A nanobody against an acylphosphatase from Methanomicrobiales

The surface that this nanobody covered on the Methanomicrobiales acylphosphatase consisted mostly of two helices and their adjoining loops, with methionines and aromatic rings set among acidic side chains. Every structure and every effect on binding described here was computed by a predictive model, and none was measured at the bench.

Target sequence: MAIKRSRVIAEGRVQGVGYRMFVRDLAAMYHLNGWVKNCTDGTVEVVIEGEEESVNEMIEAMYARDSYVIRVDRLITKKETPIGDTGFEIRR

Starting nanobody: EVQLVESGGGLVQAGGSLRLSCAASGFTVSSYPMGWYRQAPGKQRVVVASIGTSGYTSYANSVKGRFTISRDNAKNTVYLQMNSLKPEDTAVYYCARFGFTERGYSPSWGQGTQVTVSS

Modelled complex:
Amino acid sequence: MAIKRSRVIAEGRVQGVGYRMFVRDLAAMYHLNGWVKNCTDGTVEVVIEGEEESVNEMIEAMYARDSYVIRVDRLITKKETPIGDTGFEIRR
Amino acid sequence: EVQLVESGGGLVQAGGSLRLSCAASGFTVSSYPMGWYRQAPGKQRVVVASIGTSGYTSYANSVKGRFTISRDNAKNTVYLQMNSLKPEDTAVYYCARFGFTERGYSPSWGQGTQVTVSS
Repeated sequence: MAIKRSRVIAEGRVQGVGYRMFVRDLAAMYHLNGWVKNCTDGTVEVVIEGEEESVNEMIEAMYARDSYVIRVDRLITKKETPIGDTGFEIRR
Repeated sequence: EVQLVESGGGLVQAGGSLRLSCAASGFTVSSYPMGWYRQAPGKQRVVVASIGTSGYTSYANSVKGRFTISRDNAKNTVYLQMNSLKPEDTAVYYCARFGFTERGYSPSWGQGTQVTVSS
């Protein structure tokens, strides 16, 4: 069981549409730790850490493909060294 | 309209089993991440089991090895098999869909089903 940490930048119509709450709820669903925040350039930045298969499943779910209001044009992912994050928070 | 109707709760002695059902209408259960949450008296609603669109399942540590989430796409129903029940499992159990409306992300919840585990 490998531990993975990923930093994900979501581009598209991702602010003001409940995306951070969606991400928070996905992280809880997959038992992943980290955080999510809106960035001033209109993107959403997400860090998730936990079981590798759960991280991969959550990133796929973050496309929100069945939403016509949330539009994720691209997820830019970068693997990072795990740091032992606990909990999941929406950052300002 | 999206509806989620939970059933199968009840009173059971510790060590017993229950199977909860979540009948869905207005959407296809395999198209959304789905989960079972519970809320004990005086506590916050927390996730205990989830199933993703791929069928990948995840569980809270407190229920691993005892609870199994599954779905039957032909019946459009999600299940929670609960074995080796403990008094700590006493709660109202809710089925949830992580879905979207015209205003963005909007999770849907059922009305809940009471599970009471006596010692």

Residues are numbered sequentially along each chain, with no antibody numbering scheme. At the outset, the binder's CDR2 lay against target M29 to H31 and E51 to E57, its CDR3 covered the stretch from V17 to M29 and the loop from A64 to I70, and CDR1 and the framework also touched the target. Each mutant was built on the running best, initially the starting nanobody.

Y to S at position 56 was predicted to impair binding. This CDR2 tyrosine had rested against target Y30, E53, S54 and E57, with hydrogen bonds to target E51 and S54. Serine only grazed E57, presumably because it kept a hydroxyl but lacked the ring's reach and packing surface. The starting design stayed.

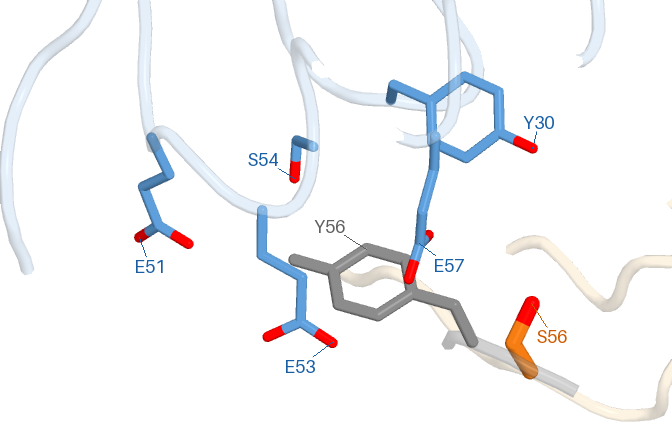
Y to S at position 56 near target Y30, E51, E53, S54 and E57, with the old side chain gray, the new one orange and target residues blue. In every panel, a dashed line is a polar contact in that particular model; the description keeps to bonds found in a majority of the models.

The computed verdict on G to S at position 52 was essentially unchanged binding. The CDR2 glycine had only brushed target M29 and Y30, whereas serine lay against Y30 and hydrogen-bonded to E57. The contacts did not explain why this brought no benefit, and glycine was retained.

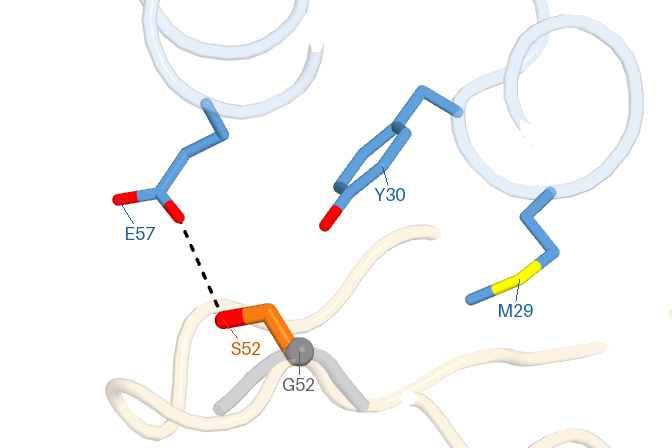
G to S at position 52, with target M29, Y30 and E57.

Y to V at position 105 likely made a looser binder than the running best. In CDR3, the tyrosine had covered target G18, M21, F22 and D25, hydrogen-bonded to D25 and paired its backbone with that of V17. The mutant could not be placed reliably on the target. A short, branched valine probably could not span that patch, and it was dropped.

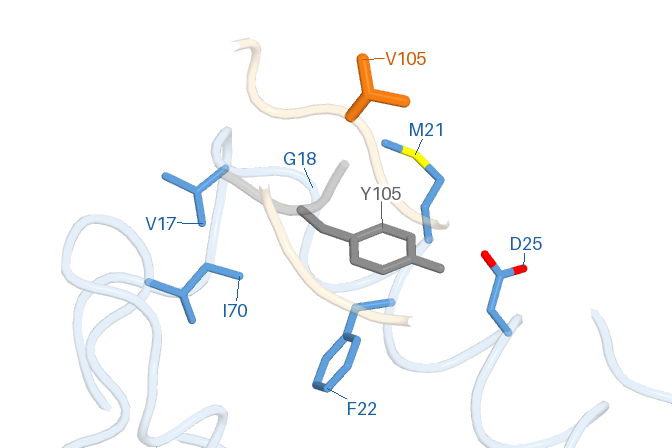
Y to V at position 105, overlaid on the earlier design's pose, with target V17, G18, M21, F22, D25 and I70.

With S to P at position 58, the modelled complex was tighter than that of the running best. The CDR2 serine's hydrogen bond to target H31 gave way to proline packing against Y30 and H31, and binder F98 gained contact with target L26. The compact ring may have fitted these aromatic side chains well while also restraining the backbone. This mutant became the running best.

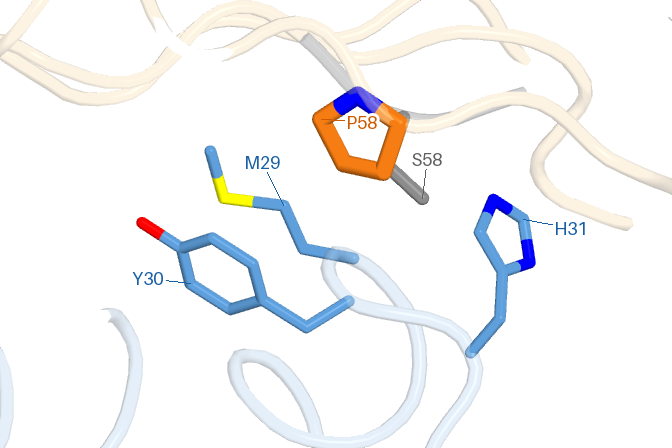
S to P at position 58, with target M29, Y30 and H31.

One would expect the mutant with P to L at position 58 to bind far more weakly than the running best. Where proline had nestled against target Y30 and H31, leucine gave no dependable arrangement of the complex. Extra bulk or lost backbone restraint could have been responsible, and proline stayed.

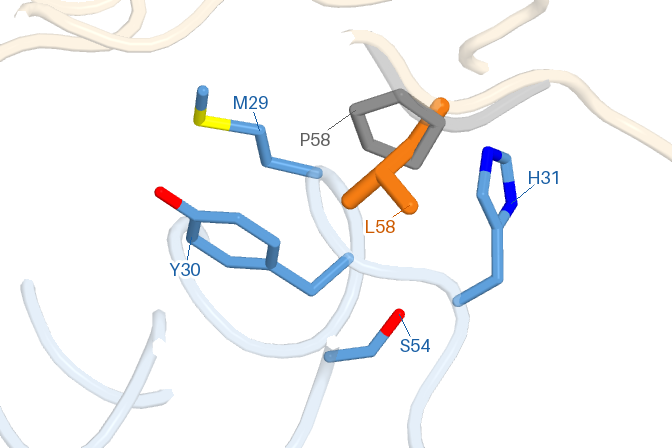
P to L at position 58, overlaid on the earlier design's pose, with target M29, Y30, H31 and S54.

Y to R at position 56 weakened predicted binding. Arginine formed salt bridges with target E51, E53 and E57 and kept a hydrogen bond to target S54, but the tyrosine's packing on Y30 disappeared, as did a salt bridge from binder K64 to target E51. Complementing the acidic patch apparently did not repay those losses, so the mutation was set aside.

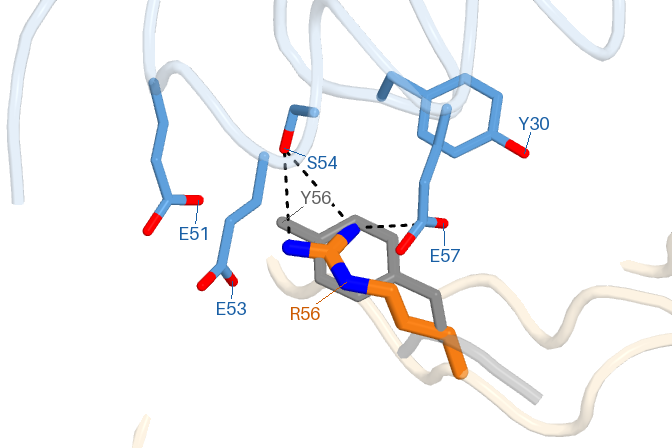
Y to R at position 56, with target Y30, E51, E53, S54 and E57.

For Y to R at position 56 together with P to V at position 58, the computed verdict was reduced binding. Arginine again traded the tyrosine's broad packing for salt bridges to the target glutamates, and binder K64 again lost target E51. Valine touched target H31 but, unlike proline, missed Y30. Its own effect was uncertain, since arginine alone had already been unfavorable. Neither mutation was kept.

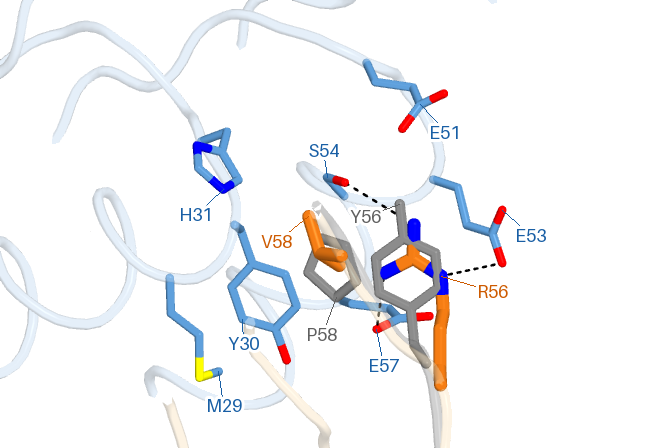
Y to R at position 56 and P to V at position 58, with target M29, Y30, H31, E51, E53, S54 and E57.

S to N at position 31 left the binder, by prediction, neither tighter nor looser. Both side chains made only glancing contact with target D66, which suggested that this CDR1 position was too peripheral for a modest polar swap to matter. Serine remained.

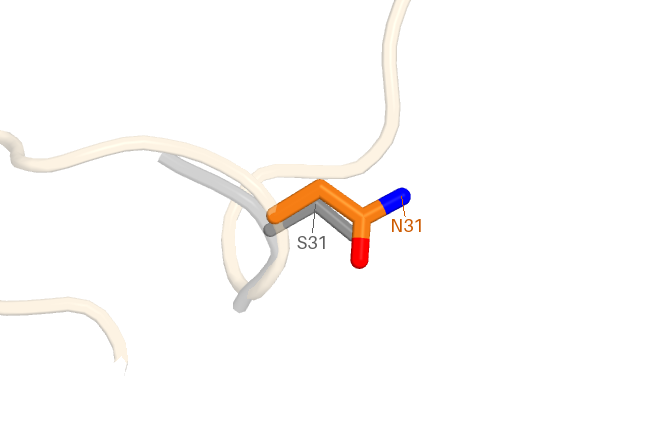
S to N at position 31, with no target residue near enough to be drawn.

The complex bearing R to M at position 103 was likely no different in predicted strength from the running best. The CDR3 arginine had skimmed target V17 and V69, and methionine skimmed V17 alone. The more hydrophobic side chain seemed to find little to bury itself against, and it was not adopted.

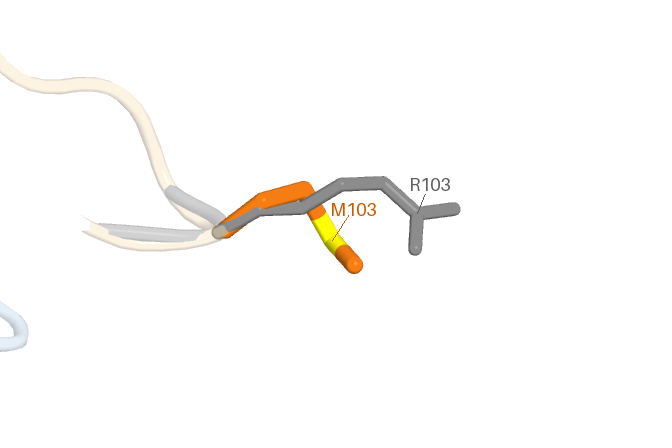
R to M at position 103, with no target residue near enough to be drawn.

The mutant with P to N at position 58 was expected to bind more weakly than the running best. Asparagine still lay against target Y30 and H31 and added a hydrogen bond to target S54, while binder Y32 gained packing and a hydrogen bond with target D66. However, binder Y56 lost its packing on target Y30 and exchanged its hydrogen bond to target S54 for one to E51. Disturbing that tyrosine, along with giving up proline's rigidity, may have outweighed the gains. Proline was retained.

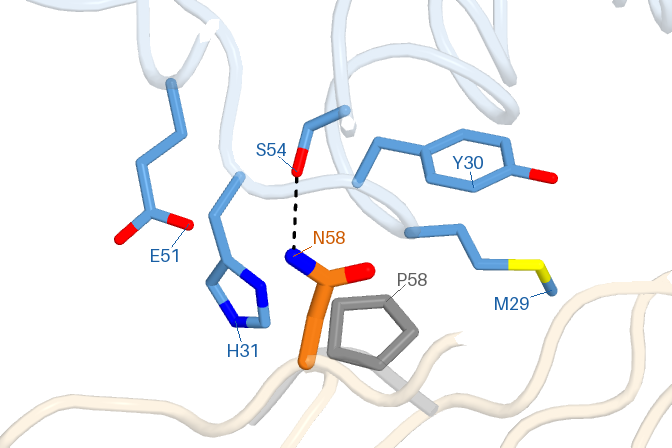
P to N at position 58, with target M29, Y30, H31, E51 and S54.

Y to S at position 56, now alongside binder P58, impaired modelled binding. Serine hydrogen-bonded to target E57, and binder Y32 picked up contact with target D66. But the ring's packing across target Y30, E53, S54 and E57 was gone, together with the salt bridge from binder K64 to target E51. The proline evidently had not made the tyrosine dispensable, and the running best stood.

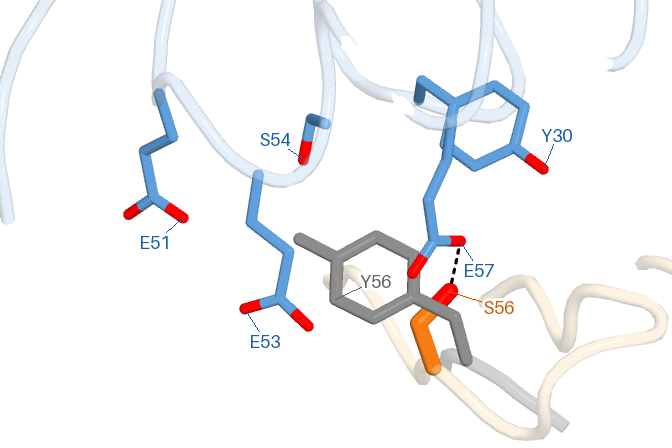
Y to S at position 56, with target Y30, E51, E53, S54 and E57.

The computed verdict on P to I at position 33 with P to V at position 107 was improved binding. In CDR1, isoleucine sat against target M29 as proline had, and in CDR3, valine remained at the fringe of target D25. The contacts therefore offered no clear explanation. A fuller fit around M29 or a more relaxed loop backbone was plausible, but neither mutation was tried alone. Both went into the new running best.

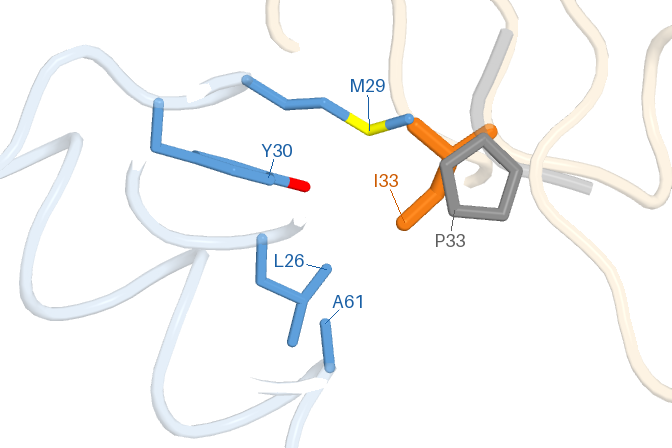
P to I at position 33, with target L26, M29, Y30 and A61.

R to D at position 103 gave a binder predicted to be about as tight as the running best. Arginine had made only marginal contact with target V69, and aspartate made no consistent contact. Tolerance of a charge reversal, as of methionine earlier, suggested a side chain facing mostly solvent. Arginine stayed.

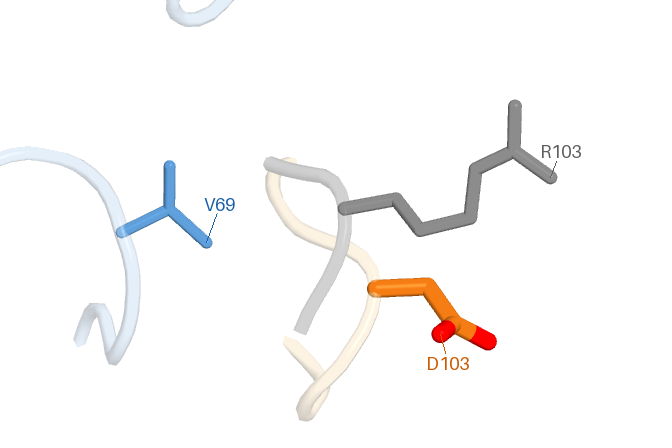
R to D at position 103, with target V69.

With Y to S at position 56 in the binder now carrying I33, P58 and V107, the modelled complex was far looser. A serine hydrogen bond to target E57 replaced the tyrosine's broad packing and its hydrogen bonds to the side chain and backbone of target S54. The binder's own S54 also lost its bond to target E57, hinting that the ring helped seat the neighboring part of CDR2. The tyrosine was kept.

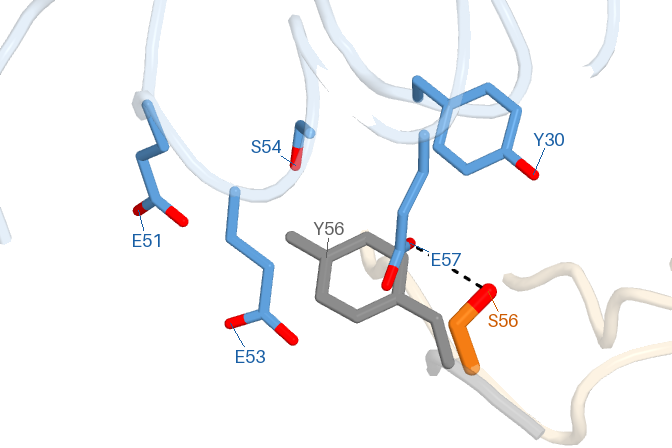
Y to S at position 56, with target Y30, E51, E53, S54 and E57.

One would expect the mutant combining I to V at position 33 and S to R at position 50 to bind much more weakly. Both original residues had pressed against target M29, and the CDR2 serine had hydrogen-bonded to its backbone. No trustworthy placement emerged for the mutant. Crowding by arginine was a reasonable suspicion, though the pair could not separate that from the trimming of isoleucine. Both were discarded.

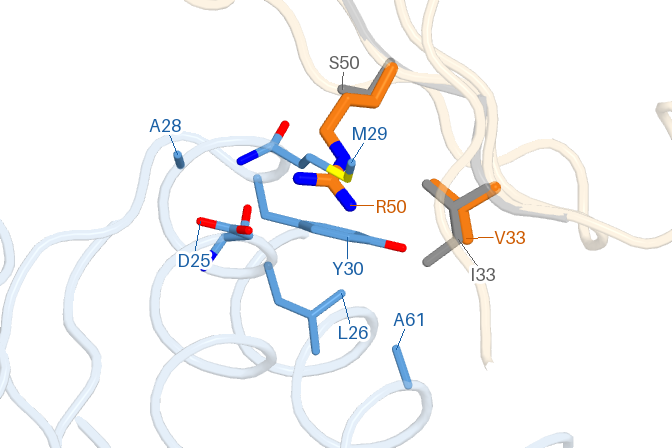
I to V at position 33 and S to R at position 50, overlaid on the earlier design's pose, with target D25, L26, A28, M29, Y30 and A61.

S to K at position 50, on its own, severely impaired predicted binding. In place of the serine's close, hydrogen-bonded fit against target M29, there was again no reliable model of the complex. A long, positive side chain here was thus enough to do the damage, probably for lack of room or because its charge would be buried. Serine remained.

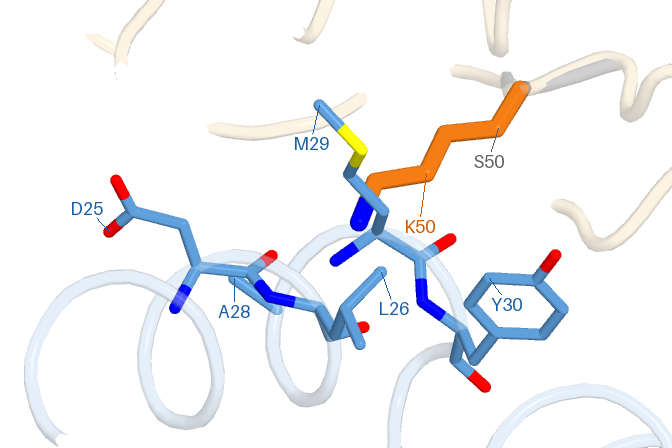
S to K at position 50, overlaid on the earlier design's pose, with target D25, L26, A28, M29 and Y30.

The computed verdict on F to L at position 98 was greatly improved binding. This CDR3 phenylalanine had contacted target F22, D25, L26 and M29, and leucine kept all but F22. Meanwhile, binder Y37 in the framework came against target M29, and binder Y105 gained contact with target G18. The smaller side chain may have let the surrounding surfaces settle closer together. This mutant became the running best.

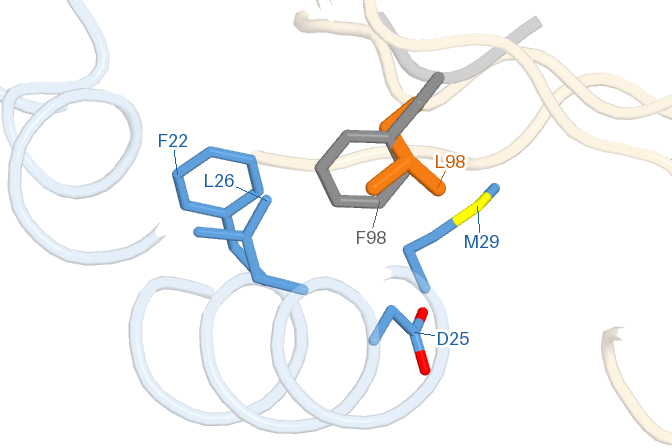
F to L at position 98, with target F22, D25, L26 and M29.

The best design overall carried P to I at position 33, S to P at position 58, F to L at position 98 and P to V at position 107. It was predicted to bind far better than the starting nanobody, and its interface was modelled with confidence.

Final nanobody: EVQLVESGGGLVQAGGSLRLSCAASGFTVSSYIMGWYRQAPGKQRVVVASIGTSGYTPYANSVKGRFTISRDNAKNTVYLQMNSLKPEDTAVYYCARLGFTERGYSVSWGQGTQVTVSS

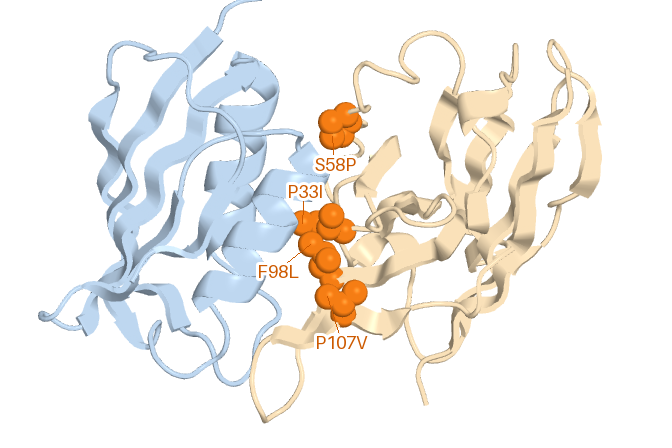
The whole final complex, with the target pale blue, the binder pale orange and the side chains that differ from the start as orange spheres.

Taken together, the predictions favored a close, largely nonpolar fit around target M29, supplied by binder I33, Y37, V47, S50 and L98. Leucine suited position 98 much better than phenylalanine, and position 50 did best with a small serine bonded to the target backbone, while I33 was supported only in combination with V107. On either side, the predictions favored a tyrosine: binder Y56 across target Y30 and the acidic helix, with a compact proline nearby at 58, and binder Y105 across target G18, M21, F22 and D25. Binder F100, against target F22 and the loop from A64 to I70, and the hydrogen bonds from binder S54 and A60 to target E57 and H31 completed the interface, though none of these was mutated.

The substitutions tried at binder positions 31, 52 and 103 made little difference. What the predictions disfavored was a long, positive residue at 50, leucine or asparagine in place of proline at 58, shrinking the tyrosine at 56 or 105, and exchanging the ring at 56 for salt bridges, however inviting the target's glutamates looked.